Student: The target is a VOC domain-containing protein from unclassified Acidobacteriota.

Target sequence: MPQGHRTVTPFIHPRGVPSYIDFLTRAFSAVEEFRHEVQGLIMHARIRIGDGAIEMADTKGRAEPMKTAFYLYVADCDALYQQAVSAGATPLSPPVDQWYGDRVGSVQDAMGITWYIARPA

Starting minibinder: GKPKKVTVVLTVKNKDGKTEEVKLTYNLEALRRRGSRPHSVDVDAIDGLRLRVDVRAVDDEVSVRVRVLGVDDDDDDDDFYYYYRVYLQ

The two are predicted to dock like this:
Amino acid sequence: MPQGHRTVTPFIHPRGVPSYIDFLTRAFSAVEEFRHEVQGLIMHARIRIGDGAIEMADTKGRAEPMKTAFYLYVADCDALYQQAVSAGATPLSPPVDQWYGDRVGSVQDAMGITWYIARPA
Amino acid sequence: GKPKKVTVVLTVKNKDGKTEEVKLTYNLEALRRRGSRPHSVDVDAIDGLRLRVDVRAVDDEVSVRVRVLGVDDDDDDDDFYYYYRVYLQ
Repeated sequence: MPQGHRTVTPFIHPRGVPSYIDFLTRAFSAVEEFRHEVQGLIMHARIRIGDGAIEMADTKGRAEPMKTAFYLYVADCDALYQQAVSAGATPLSPPVDQWYGDRVGSVQDAMGITWYIARPA
Repeated sequence: GKPKKVTVVLTVKNKDGKTEEVKLTYNLEALRRRGSRPHSVDVDAIDGLRLRVDVRAVDDEVSVRVRVLGVDDDDDDDDFYYYYRVYLQ
């Protein structure tokens, strides 16, 4: 098991991987760890957000992006929520305190992926 | 300033003059966190050529190794050649 890898890593196929990586960098302070590119197509890329990672590749138009959601635990969810909206994500719910103690907001990105942005209790 | 990225540009050319460029770009800090363990990737290039590229960064030294794994379509390894360049940015 390579260090920095977990048993399960999300693998997604966004439309236009370079633009999507740029969005993740601006929205969530993501760090691009690695990119494998052939003739302008991203064959594989690994993006780290905090202590987690998401991998991705271009579909070459053969598969539709799968809608999914990610749940982020961060120290300052209000700041990250605003950062994501400023980067172009669509606000779904502003951060509010939940009955179970978390404070949670949500946004949707251009790929249709929902991001829950939370501060733990 | 100090470089932040390592880019390996691998060029593969077959006997007919067809050329393919493969670009591998690494965040240097992420490579260093791997210690002495290289990042390895298998690259499928033109004519079924398969290469393994290992990249690591230890201290101030970046090491790259490229190995031929095989050719799937024609089993004629003599009909291609490749080279690579490493850029620190």

Tutor: All structures and binding changes here are computed, not measured, and reflect how a structure prediction model rates each variant's interface.

Student: The first step combines E21D, L24V and V43Y in the binder. What happens?

Tutor: Glu21 grazes the target's Glu37, Val38 and Gln39, Leu24 rests against its Phe34 and His36, and Val43 brushes His36. The variant is expected to be a weaker binder, so the starting design remains the parent. Asp21 hydrogen-bonds through its backbone to Gln39 and Tyr43 reaches Val38, but Val24 keeps only His36. Losing Phe34 may outweigh the gains, though this step cannot separate the changes.

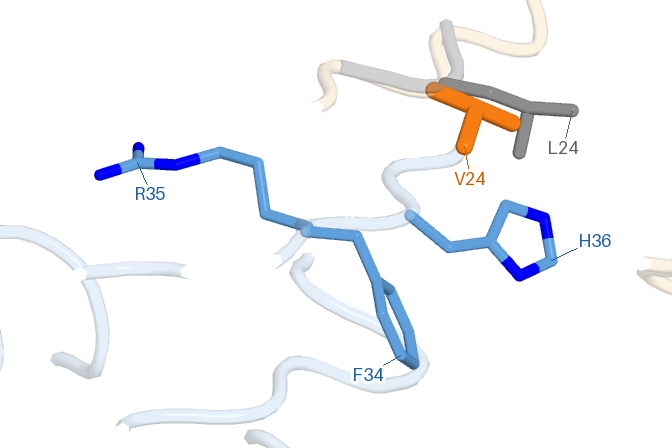
L24V beside the target's Phe34, Arg35 and His36, with the old side chain gray, the new one orange and target residues blue. Here and below, any dashes link polar atoms that lie close in one sampled model; only those that persist from model to model count as bonds in the text.

Student: What about V43H alone?

Tutor: Val43, on the binder's third strand, has only that faint contact with His36. Expected binding is about the same, and the parent stays. His43 leans on the target's Val38, and the binder's Val41 settles against His36, with no evident benefit.

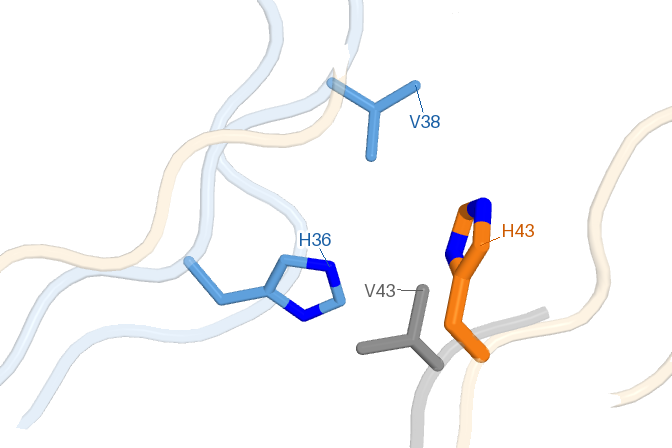
V43H with the target's His36 and Val38.

Student: And A30E, in the binder's helix?

Tutor: Ala30 sits against the target's Glu33. This is expected to be a much weaker binder, and the change is dropped. The model cannot place the variant reliably, so its contacts are unknown. A longer, negative side chain would plausibly both crowd and repel Glu33.

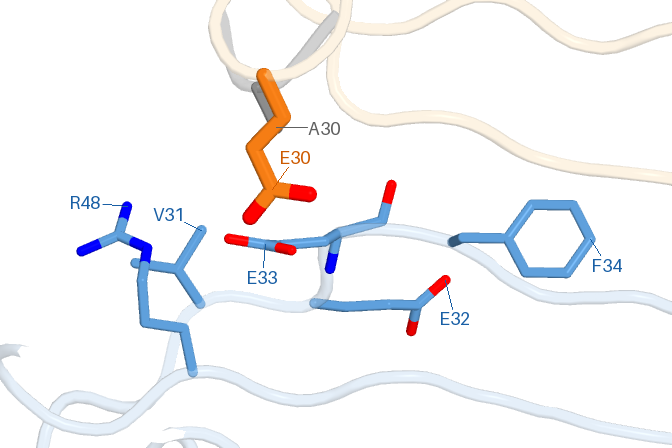
A30E laid onto the parent's pose, near the target's Val31 to Phe34 and Arg48.

Student: How do V22R, R37H and H39A fare together?

Tutor: The binder's Val22 contacts the target's Val38, Arg37 skims its first three residues, and His39 lies against Phe34. A far weaker binder is expected, with no trustworthy bound structure, so none is kept. Arginine may be too bulky at 22, or alanine may leave Phe34 uncovered, but no single change can be blamed.

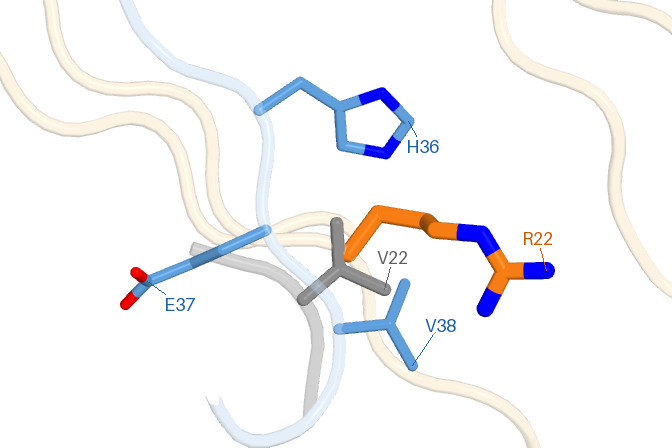
V22R with the target's His36, Glu37 and Val38.

Student: What does N27D do?

Tutor: Asn27, on the binder's second strand, pairs backbone to backbone with the target's Glu33 and also presses against it. The variant is expected to be a much weaker binder and is set aside. Its placement is uncertain, but aspartate is nearly the same shape as asparagine, which points to charge. As with A30E, an acid would sit beside Glu33.

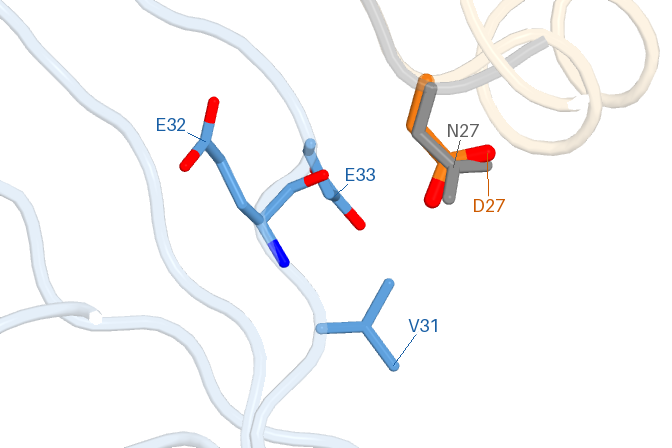
N27D laid onto the parent's pose, beside the target's Val31, Glu32 and Glu33.

Student: Suppose the binder takes R33D, R34L and H39R.

Tutor: Its Arg33 is near the target's like-charged Arg48, Arg34 grazes Pro2 and His5, and His39 contacts Phe34. The expectation is a weaker binder, leaving the parent in place. Asp33 and Leu34 only brush the target's Gln3. Arg39 stays on Phe34 and forms a salt bridge with Glu33, but also approaches the target's Arg46. One repulsion may have been traded for another, though the changes cannot be judged separately.

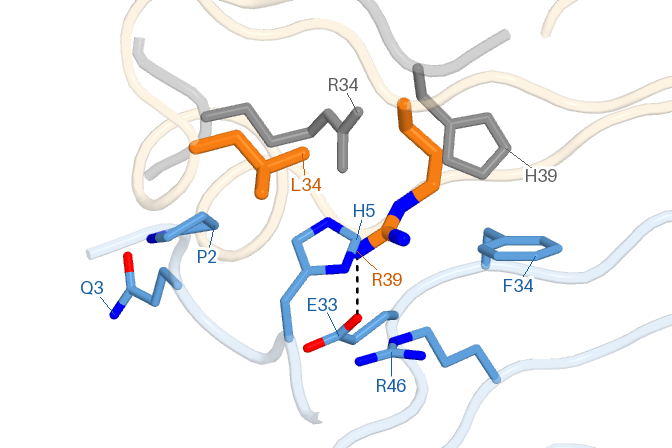
H39R and R34L with the target's Pro2, Gln3, His5, Glu33, Phe34 and Arg46.

Student: What comes of Y26I?

Tutor: Tyr26, on the second strand, lies against the target's Phe34. With isoleucine, the design is expected to be a weaker binder, so tyrosine stays. Ile26 still reaches Phe34, but the binder's Leu24 no longer does, despite new contacts farther along with Glu37 and Gln39. The broad aromatic ring probably holds the cluster around Phe34 together better than a branched side chain.

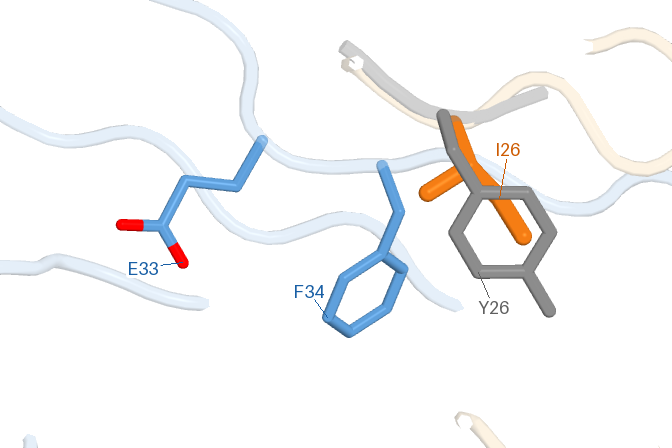
Y26I with the target's Glu33 and Phe34.

Student: And E21P with R33F and R37I?

Tutor: The binder's Glu21 lightly touches target residues 37 to 39, Arg33 is near Arg48, and Arg37 skims the target's N-terminus. This is expected to be a far weaker binder and is not kept. No dependable complex emerges. Proline lacks a backbone NH and could disrupt the pairing strand, but losing the arginines near an acidic stretch of target might also matter.

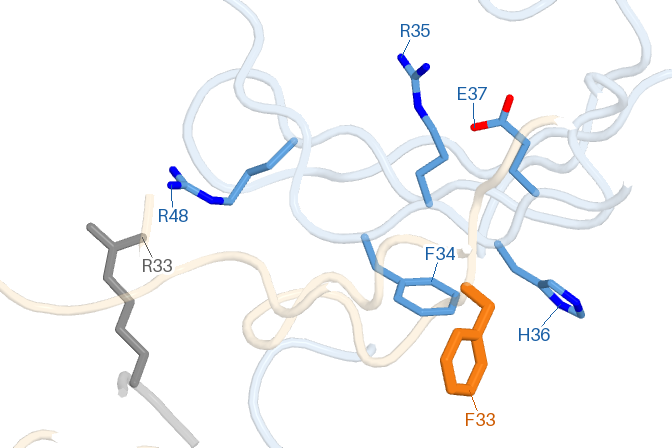
R33F laid onto the parent's pose, with the target's Phe34 to Glu37 and Arg48.

Student: What about V41K?

Tutor: Val41, on the binder's third strand, makes only slight contact with the target's His36. A much weaker binder is expected, so valine remains. The model finds no convincing arrangement. Lysine might push a charge into the tight space by Phe34 and His36, or unsettle the binder's own sheet.

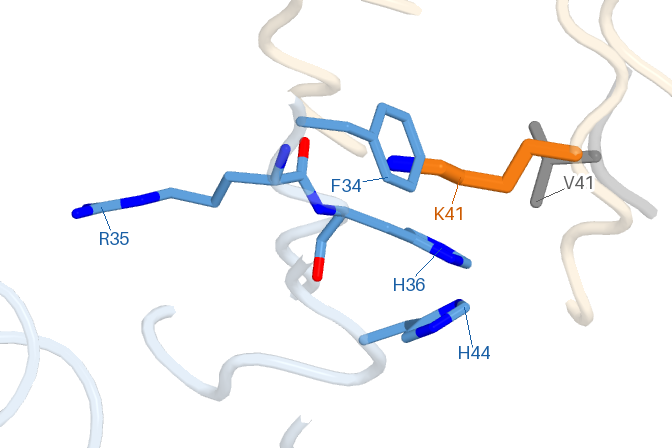
V41K laid onto the parent's pose, near the target's Phe34, Arg35, His36 and His44.

Student: How does E20L compare?

Tutor: Glu20, early in the second strand, rests on the target's Val38. Expected binding hardly moves, and the parent stands. Leu20 touches both Val38 and Gln39, while the binder's Glu21 pairs with the Gln39 backbone and Lys23 and Val41 add contacts. Extra contacts evidently need not improve the prediction.

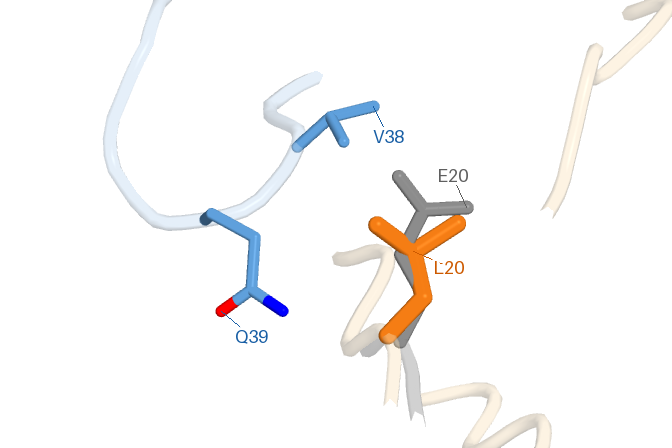
E20L with the target's Val38 and Gln39.

Student: And V22S?

Tutor: Val22, on the same strand, also rests on the target's Val38. The variant is expected to be a stronger binder and becomes the parent. Ser22 hydrogen-bonds to the target's His36. A small hydroxyl that can partner the imidazole ring seems to suit this spot better than a nonpolar contact.

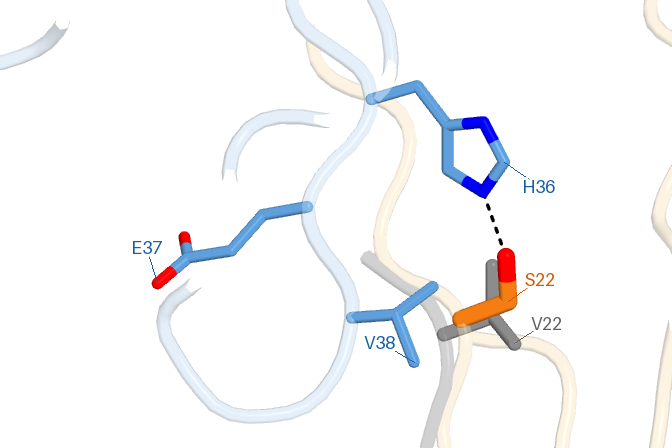
V22S with the target's His36, Glu37 and Val38.

Student: What if K5R, N27L and D75Y are added?

Tutor: The binder's Lys5 and Asp75 have no persistent target contact, while Asn27 pairs with and leans on Glu33. A stronger binder is expected, and all three changes carry forward. Arg5, on the first strand, hydrogen-bonds to the backbone of the target's Glu32. Leu27 preserves the Glu33 contacts, and Tyr75 stays off the interface. The new bond and leucine's nonpolar surface could each help, but neither is isolated.

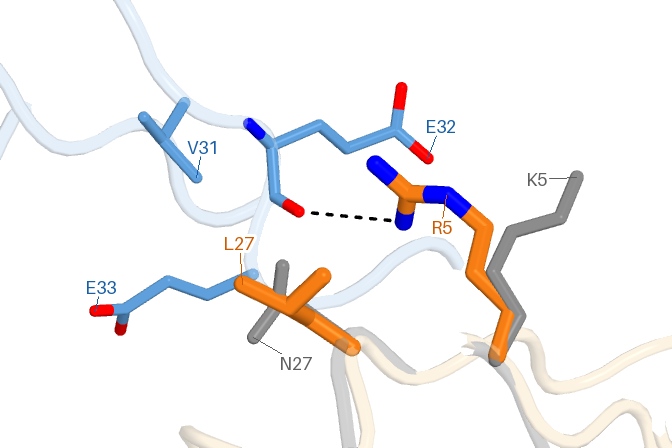
N27L and K5R with the target's Val31, Glu32 and Glu33.

Student: What does K2P do?

Tutor: Lys2, in the binder's opening loop, has no lasting contact with the target. Binding is expected to be much the same, so the parent is retained. Pro2 makes no steady contact either, probably being too remote to matter.

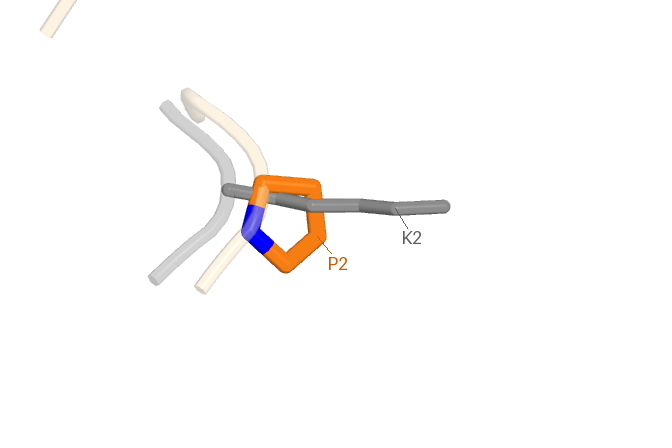
K2P, with no target residue close enough to draw.

Student: And Y81D?

Tutor: Tyr81, on the binder's sixth strand, is also off the interface. The variant is expected to be neither a stronger nor a weaker binder, and is not adopted. Asp81 stays clear of the target, suggesting that the earlier trouble with acids depends on where they sit.

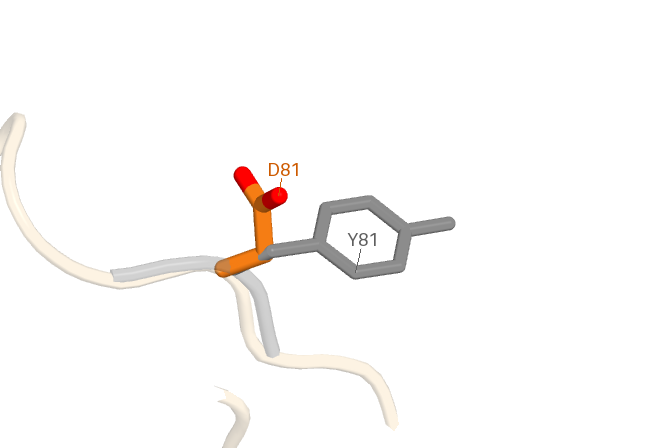
Y81D, with no target residue near enough to show.

Student: How about L27K?

Tutor: The binder's Leu27 pairs with the backbone of the target's Glu33 and sits against that residue. Lysine is expected to make a weaker binder, so leucine stays. Lys27 keeps those contacts and adds Val31, but forms no salt bridge, and the binder's Arg5 loses its bond to Glu32. The neighboring positive charge may displace Arg5. Given N27D, this position seems to prefer an uncharged residue.

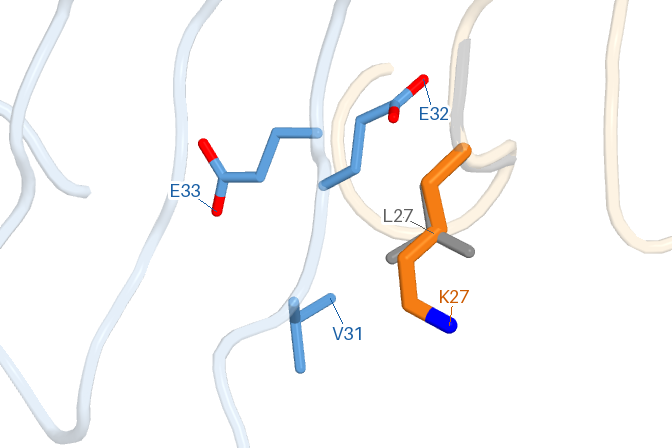
L27K with the target's Val31, Glu32 and Glu33.

Student: What happens with L24V on its own?

Tutor: The binder's Leu24 spans the target's Phe34 and His36. The variant is expected to be a weaker binder and is discarded. Val24 reaches only His36, and the binder's Val41 also loses Phe34, although Lys23 gains contact with Glu37. Valine seems too short to fill the space, which may account for some of the loss in the first step.

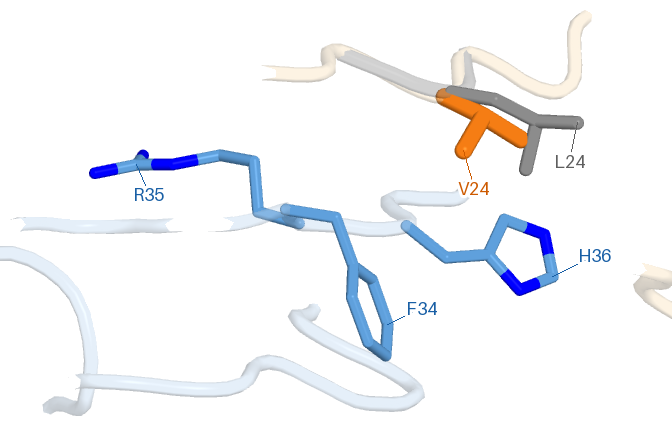
L24V with the target's Phe34, Arg35 and His36.

Student: And V6A?

Tutor: Val6, on the binder's first strand, has no regular contact with the target. This is expected to be a stronger binder, and it becomes the parent. Ala6 has no such contact either, so the contacts do not explain the gain. A subtle adjustment of the fold beside Arg5 is only a guess.

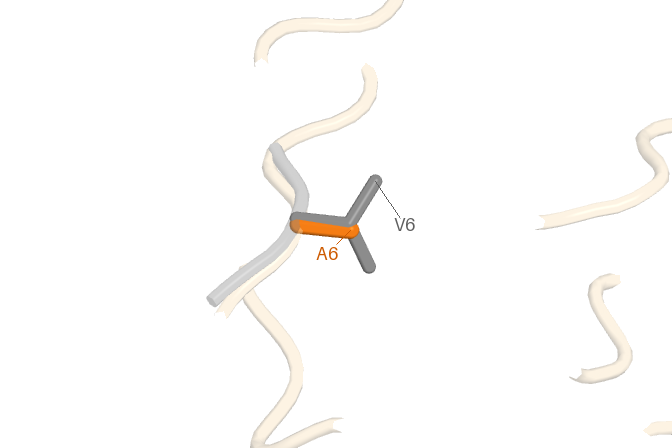
V6A, with no target residue within drawing range.

Student: Which design comes out best overall?

Tutor: The one carrying K5R, V6A, V22S, N27L and D75Y. It is expected to be a much stronger binder than the start, and its interface is confidently predicted.

Final sequence: GKPKRATVVLTVKNKDGKTEESKLTYLLEALRRRGSRPHSVDVDAIDGLRLRVDVRAVDDEVSVRVRVLGVDDDYDDDDFYYYYRVYLQ

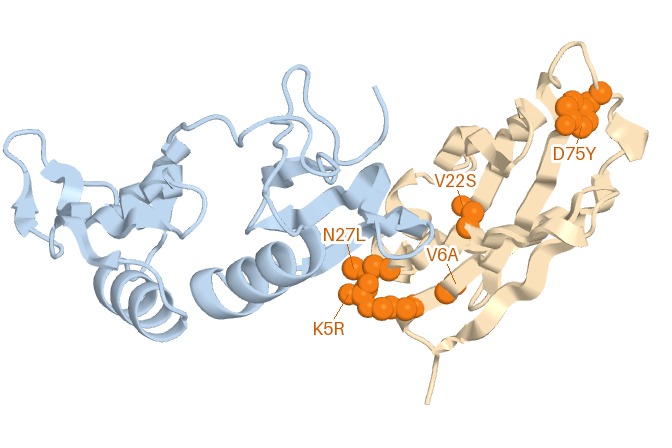
The whole final complex, with the target pale blue, the binder pale orange and side chains that differ from the start as orange spheres.

Student: So what does this target want from a binder?

Tutor: The predictions favor a strand laid along the target's own, with binder residues 23, 25 and 27 pairing backbone to backbone with Glu37, Arg35 and Glu33. The target's Phe34 is best enclosed by the binder's Leu24, Tyr26, His39 and Val41, with leucine's reach at 24 and an aromatic ring at 26. Its His36 takes nonpolar contact from Leu24 and Val41, plus a hydrogen bond from a small polar residue, Ser22.

Beside the target's Glu33, the predictions favor a small residue at binder position 30 and an uncharged one at 27. In the best design, the binder's Arg33 forms a salt bridge with Glu33, Arg5 bonds to the Glu32 backbone, and Arg34 and Arg37 rest on the target's Pro2, though none is tested alone. Binder positions 20 and 43, near Val38, appear more forgiving.

The predictions argue against acids at binder positions 27 and 30, lysine at 27 or 41, and trimming the side chains at 24 and 26 that cover Phe34.